Fitting a nanobody to a cyclic nucleotide-binding domain

The surface this nanobody covers is a set of strands, with neighbouring loops and helices, on a cyclic nucleotide-binding domain-containing protein from a Candidatus Woesearchaeota archaeon. Much of it is hydrophobic, with charged side chains scattered through it. All structures and binding effects here are computed predictions, and none is an experimental result.

The target sequence is: MQGLFEFIFEEPSERQLRQEIHKTILFNNLTSKELRLVSQKVSVRTFTKGQHVFFEGDAGSALYLILKGSIHIVWHSEGKIIPVTKLSQGMFFGELALVEDLPRSASAVVLEDATLAFLFRHDVEKLVHYHPKVGNKLLWNLSKVLARRLRAMNDRARRP

The starting nanobody is: QVQLVESGGGLVQAGGSLRLSCGASGTTFIFDLMGWYRQASGKQRELVASIISDGITTYADSVKGRFTISRDNAKNTVYLQMNSLKPEDTAVYYCKAAFAFGSFPIAYWGQGTQVTVSS

A model of the two together, with the target as the first chain:
């Protein structure tokens, strides 16, 4: 609770976090009050090059947003790490863990020293339950992201 | 439907060269990953080389220095230049292409092309 000091000061890192998440499609239509609520549920961690954010086969539990740096989505083959794609600042991944309980189908490995924001499934479930206006916005925005990704996959068929 | 079509396989003597090509059809997007795998008779399919859209490459140790992967994003095509071929390179070579939504990759495989290296 920021209580008695809320109107006096906010920590610069907390303001910066809210500004960064507000830029994303998942959070871009949240009010300042709603952003503060969501950011209180968000964890932030730094990673160095070569660290795994998660491994293929891990239980999925969190959505990740890249605040700084970059990530490879990779597969493993006979002791080799095979990059599939690069994800950069402002991109998010792992969002399917918010709506389904399936193992990760690839690993995420830090390519350039990175700062990631985490939003765990159980915190999203609490937001939906206790703060339905925010929860509705988040679920709707997630649906838009998934629809856009599905359309990109299916609607890129070559024209005659 | 996305289809991957390999070409350039065949019979070659040890020490020789071949150039494999794989073109993608049924899509207008550029794949994140394109690459080559091979499967020798009685063995598991193994990575040969891969390349992502920004040019980062990965090679199996057994082919490093002899094989070169490249891609032409405008043609949605990946190439494998195979030099100094050895009998142990004999295998069916498969094209692979993939893209990912976040951390969820989707892969496609070609039908394969036979490479046979005779001594």
């Amino acid at each position: 609770m920021q209580g008695l000091f809320e109107f006096i000061f906010e920590e610069p890192s907390e303001r910066q976090l809210r500004q960064e998440i507000h830029k994303t499609i998942l959070f871009n239509n949240l009010t300042s009050k709603e952003l503060r609520l969501v950011s209180q549920k968000v964890s932030v961690r730094t990673f160095t090059k070569g660290q795994h954010v998660f491994f293929e086969g891990d239980a999925g539990s969190a959505l990740y947003l890249i605040l700084k740096g970059s990530i490879h989505i990779v597969w493993h083959s006979e002791g080799k790490i095979i990059p599939v794609t690069k994800l950069s600042q402002g991109m998010f991944f792992g969002e399917l863990a918010l709506v389904e309980d399936l193992p990760r189908s690839a690993s995420a490995v830090v390519l350039e020293d990175a700062t990631l924001a985490f939003l765990f499934r159980h915190d999203v479930e609490k937001l939906v339950h206790y703060h339905p206006k925010v929860g509705n916005k988040l679920l709707w925005n997630l649906s838009k992201v998934l629809a856009r990704r599905l359309r990109a996959m299916n609607d890129r068929a070559r024209r005659p | 439907q996305v289809q991957l079509v390999e070409s350039g396989g065949g019979l070659v003597q040890a020490g020789g060269s071949l150039r494999l090509s794989c073109g993608a059809s049924g899509t207008t997007f550029i794949f994140d990953l394109m690459g080559w795998y091979r499967q020798a008779s009685g063995k598991q399919r193994e990575l040969v080389a891969s390349i992502i859209s920004d040019g980062i490459t990965t090679y199996a140790d057994s082919v490093k220095g002899r094989f070169t992967i490249s891609r032409d994003n405008a043609k949605n095509t990946v190439y494998l230049q195979m030099n100094s071929l050895k009998p142990e390179d004999t295998a069916v070579y498969y094209c692979k292409a993939a893209f990912a939504f976040g951390s969820f990759p989707i892969a496609y495989w070609g039908q394969g092309t036979q490479v046979t290296v005779s001594s």

Residues are numbered sequentially along each chain, without an antibody numbering scheme. The binder's CDR3 loop reaches from the target's Trp75 across Phe93 to the helix bearing Met153, while CDR1 and CDR2 lie along the strand around Val84. Each variant is compared with its parent, the best design up to that point.

What happens when the binder's serine 103 goes to aspartate? The variant is predicted to bind more tightly. In CDR3, serine packs against the target's Ile73 and Phe93 and hydrogen bonds to the Gly94 backbone. Aspartate keeps all that, reaches Phe54 and forms a salt bridge with Arg104, which probably outweighs the nearby negative charge of Glu95. This becomes the parent.

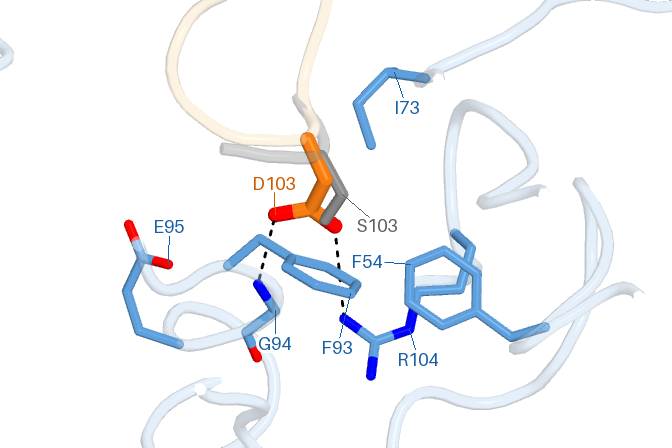
Serine 103 (gray) to aspartate (orange), with the target's Phe54, Ile73, Phe93, Gly94, Glu95 and Arg104 in blue. These views use one predicted model apiece and draw its polar contacts as dashes; some don't hold up in repeat predictions, and the text doesn't count them.

How does the binder fare with phenylalanine 99 to arginine and aspartate 103 to tyrosine? Predicted affinity falls sharply, and no reliable pose emerges. The binder's Phe99 has no stable contact to lose in this parent, whereas tyrosine gives up the charge that pairs with the target's Arg104. This variant cannot separate the two effects.

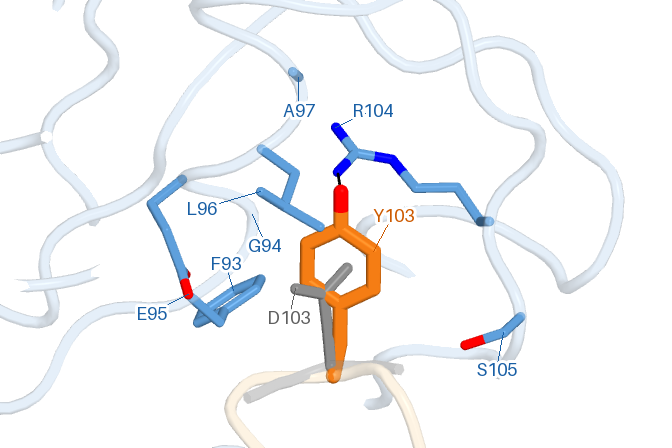
Aspartate 103 to tyrosine, near the target's Phe93, Gly94, Glu95 and Arg104.

What about phenylalanine 29 to leucine in CDR1, with alanine 98 to threonine in CDR3? The pair gives a predicted loss. Leucine meets the target's Ala152, where phenylalanine has no lasting contact, and threonine sits against Trp75 as alanine does. The binder's Asp103 even adds a backbone hydrogen bond to the target's Ser105, so the contacts leave the loss unexplained.

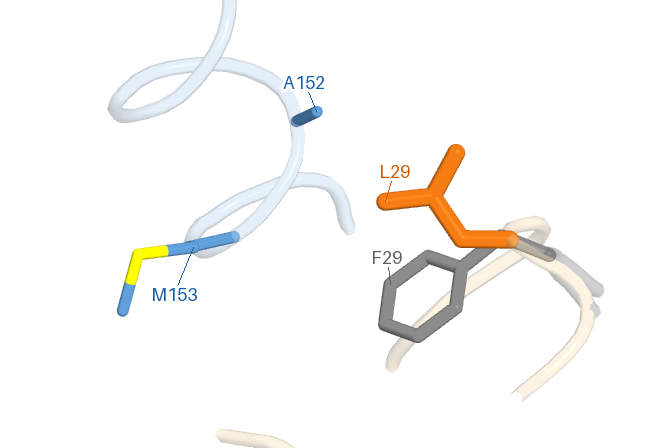
Phenylalanine 29 to leucine by the target's Ala152 and Met153, with the old binder overlaid on the new pose.

Can the binder take leucine 33 to isoleucine along with aspartate 103 to phenylalanine? It is predicted to bind far more weakly, with no dependable pose. In the parent, CDR1's Leu33 rests on the target's Trp75 and Val84. Isoleucine alters the shape there, and phenylalanine can form neither of aspartate's polar links, so either mutation could contribute.

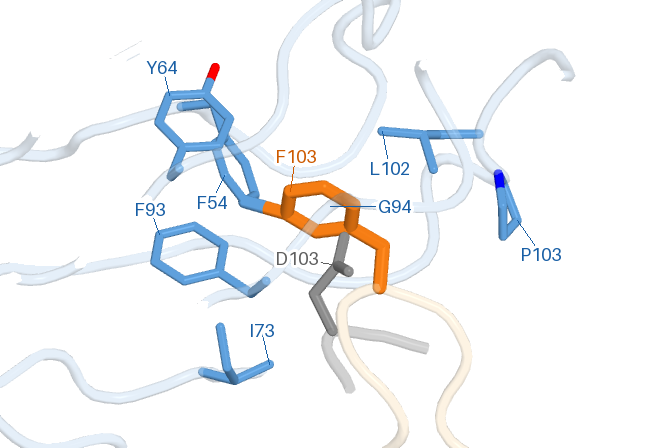
Aspartate 103 to phenylalanine, among the target's Phe54, Ile73, Phe93 and Gly94.

Does isoleucine 56 to serine in CDR2 make a difference? Predicted affinity is about the same. Isoleucine only grazes the target's His72 and Pro83, and serine still brushes His72, so the hydrophobic bulk seems to add little. The parent stays.

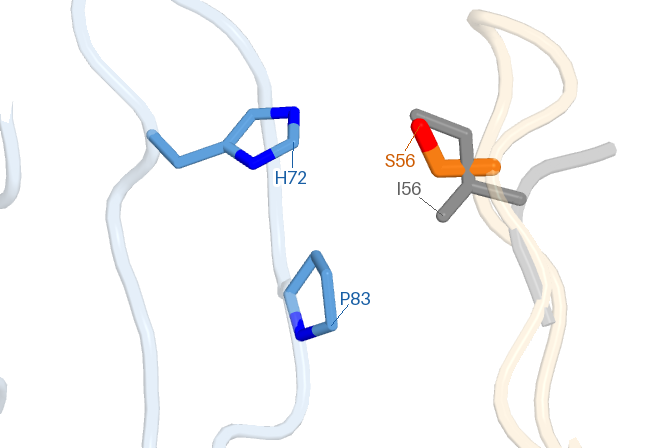
Isoleucine 56 to serine, beside the target's His72 and Pro83.

And threonine 28 to serine in CDR1? Predicted binding hardly moves. Threonine has no consistent partner in this parent and serine just skims the target's Arg156, which suggests the methyl group is dispensable here.

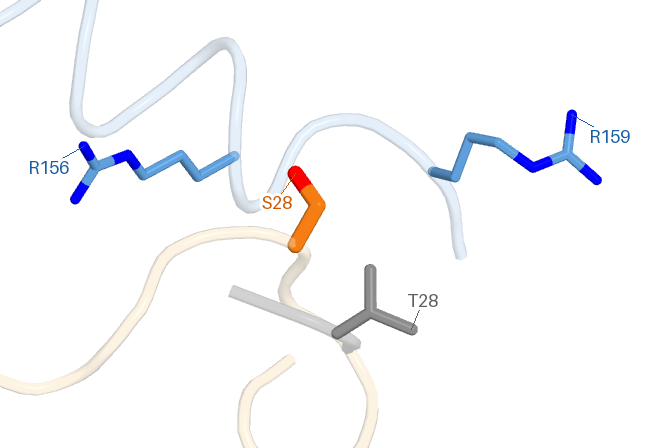
Threonine 28 to serine, near the target's Arg156 and Arg159.

What does the binder's alanine 98 to leucine do? It brings a large predicted loss. Alanine's methyl group lies against the target's Trp75, and with leucine the complex cannot be placed with confidence. The likely reason is too little room beside the tryptophan ring.

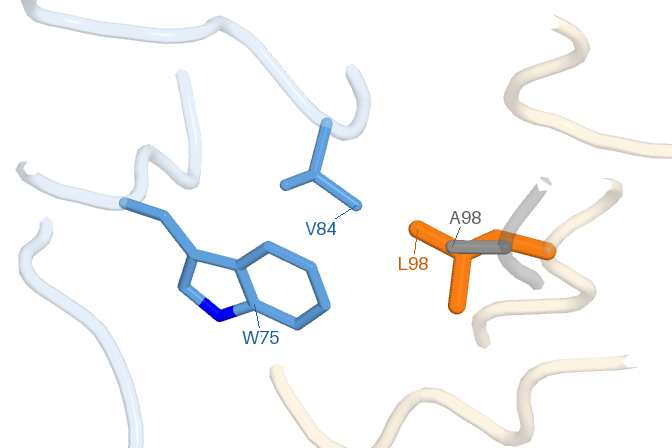
Alanine 98 to leucine, next to the target's Trp75 and Val84.

How does alanine 98 to phenylalanine compare? Predicted affinity is again far lower than the parent's, and the pose is uncertain. Aromatic rings can stack well, but alanine already reaches the target's Trp75, and a whole ring probably crowds that contact.

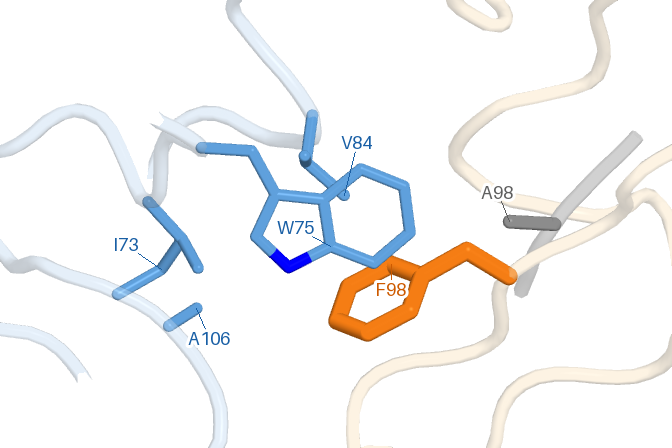
Alanine 98 to phenylalanine, with the target's Ile73, Trp75, Val84 and Ala106.

What comes of isoleucine 56 to arginine plus tyrosine 108 to asparagine? The result is a large predicted loss. Arginine presses on the target's His72, which isoleucine only grazes, and the binder's position 108 has no regular target contact before or after. The contacts offer no clear cause, though Tyr108 might help support CDR3.

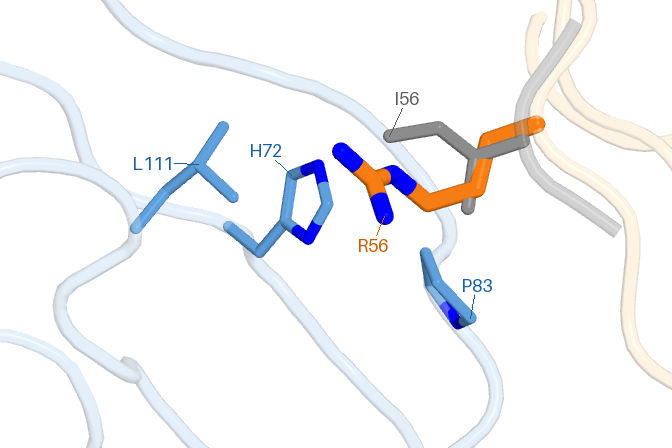
Isoleucine 56 to arginine, near the target's His72, Pro83 and Leu111.

What if the binder's aspartate 103 goes to threonine? Predicted affinity falls steeply. Threonine still packs against the target's Phe54, Ile73 and Phe93 and gains a backbone hydrogen bond to Ser105, but the Gly94 hydrogen bond and Arg104 salt bridge are gone. Filling this site is apparently not enough without those polar links.

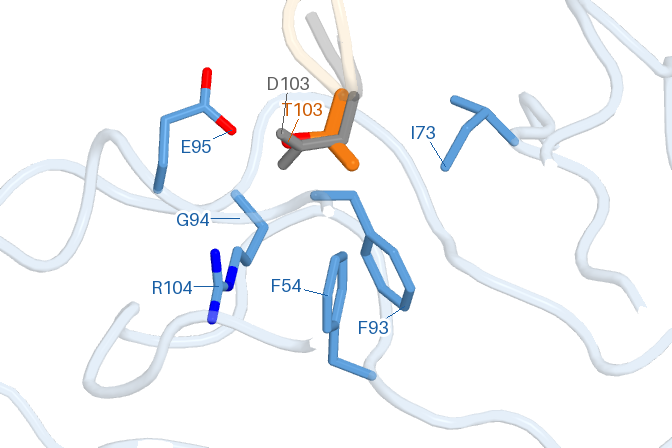
Aspartate 103 to threonine, with the target's Phe54, Ile73, Phe93, Gly94 and Arg104.

Where does serine 50 to glycine in CDR2 lead? The variant is predicted to bind more weakly. Serine's light touch on the target's Ile82 disappears, and the binder's Lys64 comes near the like-charged Lys80 of the target. These are small changes, and glycine may also loosen the binder's strand.

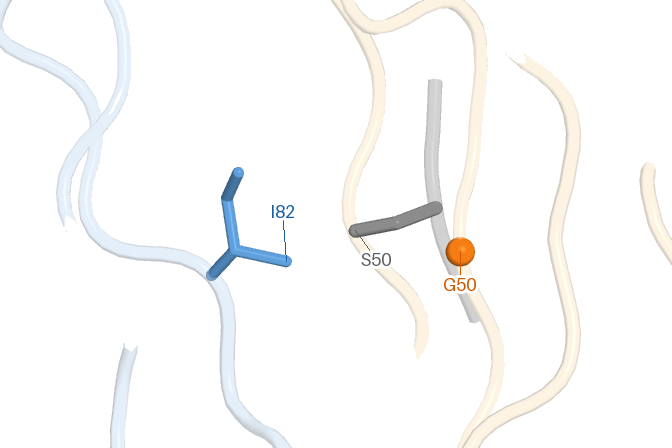
Serine 50 to glycine, beside the target's Ile82.

What does aspartate 103 to tyrosine do alone? Predicted affinity is much lower, with no trustworthy pose, so this mutation can do the damage without Arg99 in the binder. A bulky, neutral ring seems a poor match for the site where aspartate links the target's Gly94 and Arg104.

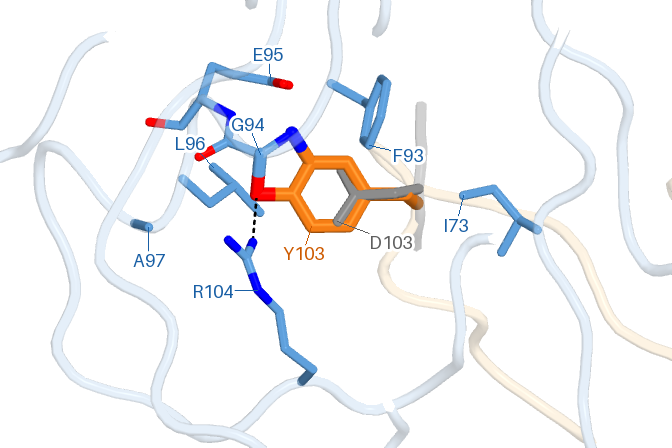
Aspartate 103 to tyrosine, among the target's Ile73, Phe93, Gly94, Glu95 and Arg104.

How about the binder's leucine 33 to phenylalanine? Predicted affinity rises. Phenylalanine keeps leucine's contacts with the target's Trp75 and Val84 and extends to Ile82, probably covering this hydrophobic patch more fully. The gain comes even though the binder's Lys64 approaches the target's Lys80. This variant is the new parent.

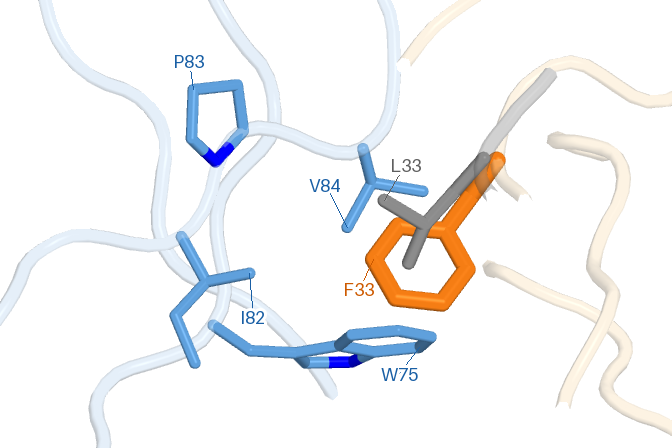
Leucine 33 to phenylalanine, against the target's Trp75, Ile82 and Val84.

Does isoleucine 30 to threonine in CDR1 matter? There is no clear change in predicted affinity. Unlike isoleucine, threonine touches the target's Arg156 and hydrogen bonds to its backbone, but the binder's Phe29 loses its contact with that arginine. The two may cancel, and the mutation is not kept.

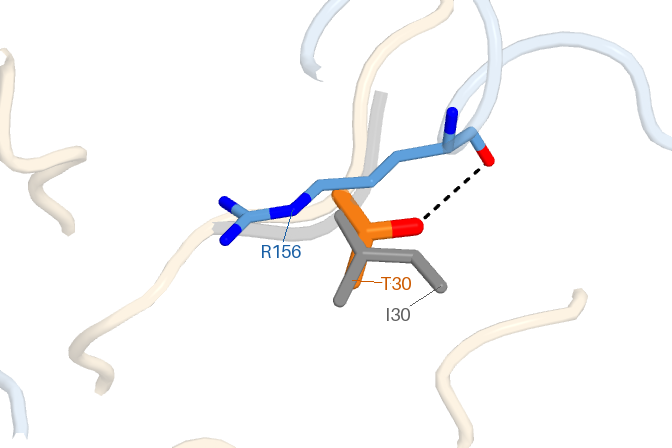
Isoleucine 30 to threonine by the target's Arg156, with the old binder overlaid on the new pose.

What follows from the binder's phenylalanine 33 to tryptophan? This one is a predicted loss. Tryptophan meets the same target residues, Trp75, Ile82 and Val84, and reaches no others. Phenylalanine may already fill the space, leaving the larger ring a less comfortable fit.

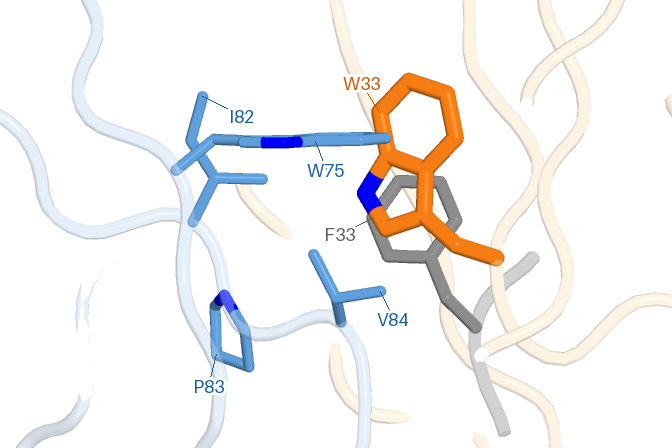
Phenylalanine 33 to tryptophan, with the target's Trp75, Ile82 and Val84.

What do serine 50 to valine and phenylalanine 99 to isoleucine do together? Predicted affinity is lower. Valine sits more firmly on the target's Ile82, but isoleucine drops the contact that Phe99 makes with the target's Met153 in this parent. The binder's Phe101 also leaves the target's Leu146. Neither mutation can be singled out.

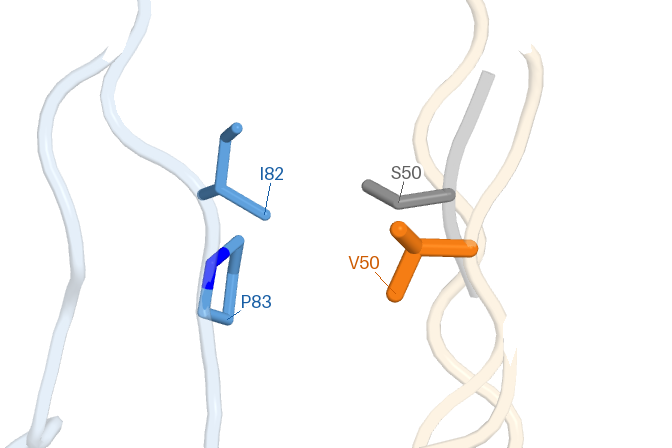
Serine 50 to valine, beside the target's Ile82 and Pro83.

And isoleucine 56 to serine with phenylalanine 99 to lysine? The variant is predicted to bind more tightly and becomes the parent. Serine only brushes the target's His72, and lysine has less contact with Met153 than phenylalanine does. Elsewhere, the binder's Thr28 gains a hydrogen bond to the target's Asp155 and its Ile52 reaches Thr85, while its Phe29, Phe101 and Pro105 each give up some packing. A small shift in seating may be responsible. Ser56 alone is neutral in an earlier parent, but Lys99 is untested alone, so the credit goes to the pair.

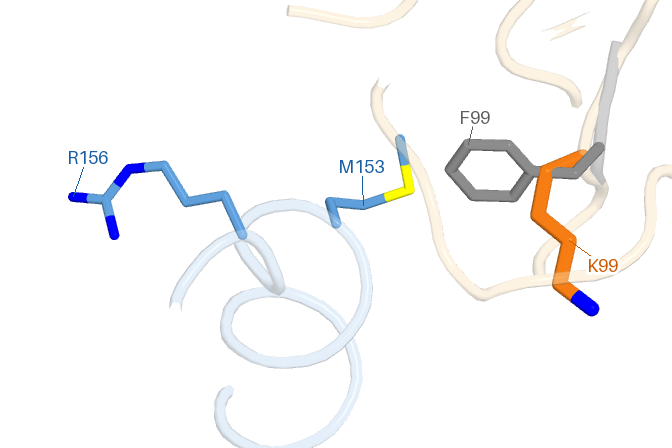
Phenylalanine 99 to lysine, near the target's Met153 and Arg156.

How does this parent respond to threonine 28 to serine with aspartate 103 to threonine? Predicted affinity falls a long way. Serine keeps the hydrogen bond to the target's Asp155 and adds contact with Arg159, while Thr103 again lacks the links to Gly94 and Arg104. Given the earlier single mutations, position 103 is the likely cause.

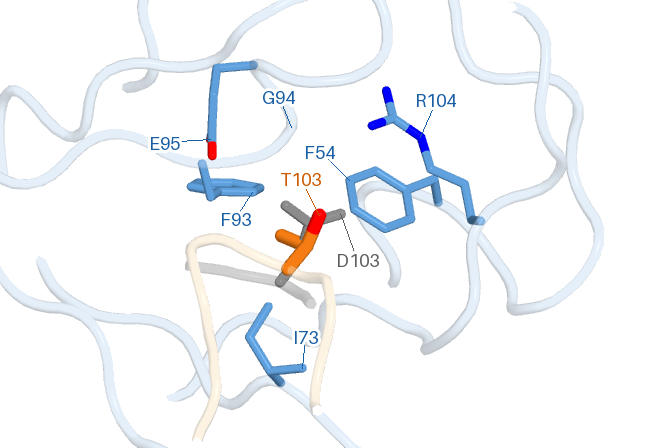
Aspartate 103 to threonine, among the target's Phe54, Phe93, Gly94, Glu95 and Arg104.

The best design therefore carries leucine 33 to phenylalanine, isoleucine 56 to serine, phenylalanine 99 to lysine and serine 103 to aspartate. It is predicted to bind far more tightly than the starting nanobody, with a confidently modelled interface.

Its sequence is: QVQLVESGGGLVQAGGSLRLSCGASGTTFIFDFMGWYRQASGKQRELVASIISDGSTTYADSVKGRFTISRDNAKNTVYLQMNSLKPEDTAVYYCKAAKAFGDFPIAYWGQGTQVTVSS

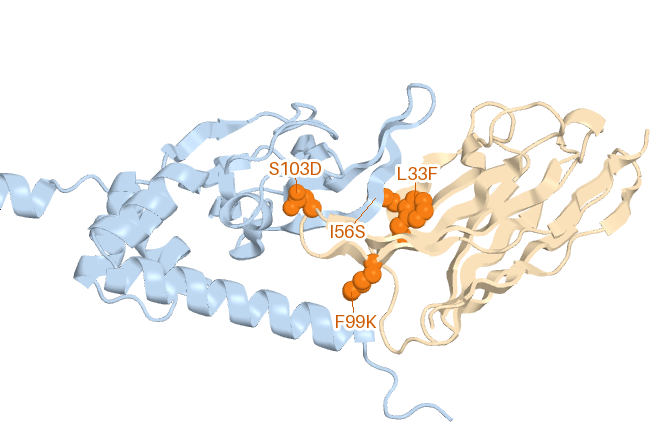
The final complex, with the target in pale blue, the binder in pale orange and the mutated side chains as orange spheres.

For this target, the predictions favor a small acidic side chain at binder position 103, joining the target's Gly94 backbone and Arg104. On the patch formed by the target's Trp75, Ile82 and Val84, they favor phenylalanine at binder position 33, with alanine at 98 beside Trp75. The binder's Phe101, Phe104, Pro105 and Ile106 supply further hydrophobic packing, though none is varied here. Serine at binder position 50 is worth keeping, and serine at 56 and lysine at 99 are favored as a pair. The choices to avoid in the binder are threonine or an aromatic ring at 103, bulk at 98, tryptophan at 33 and glycine at 50.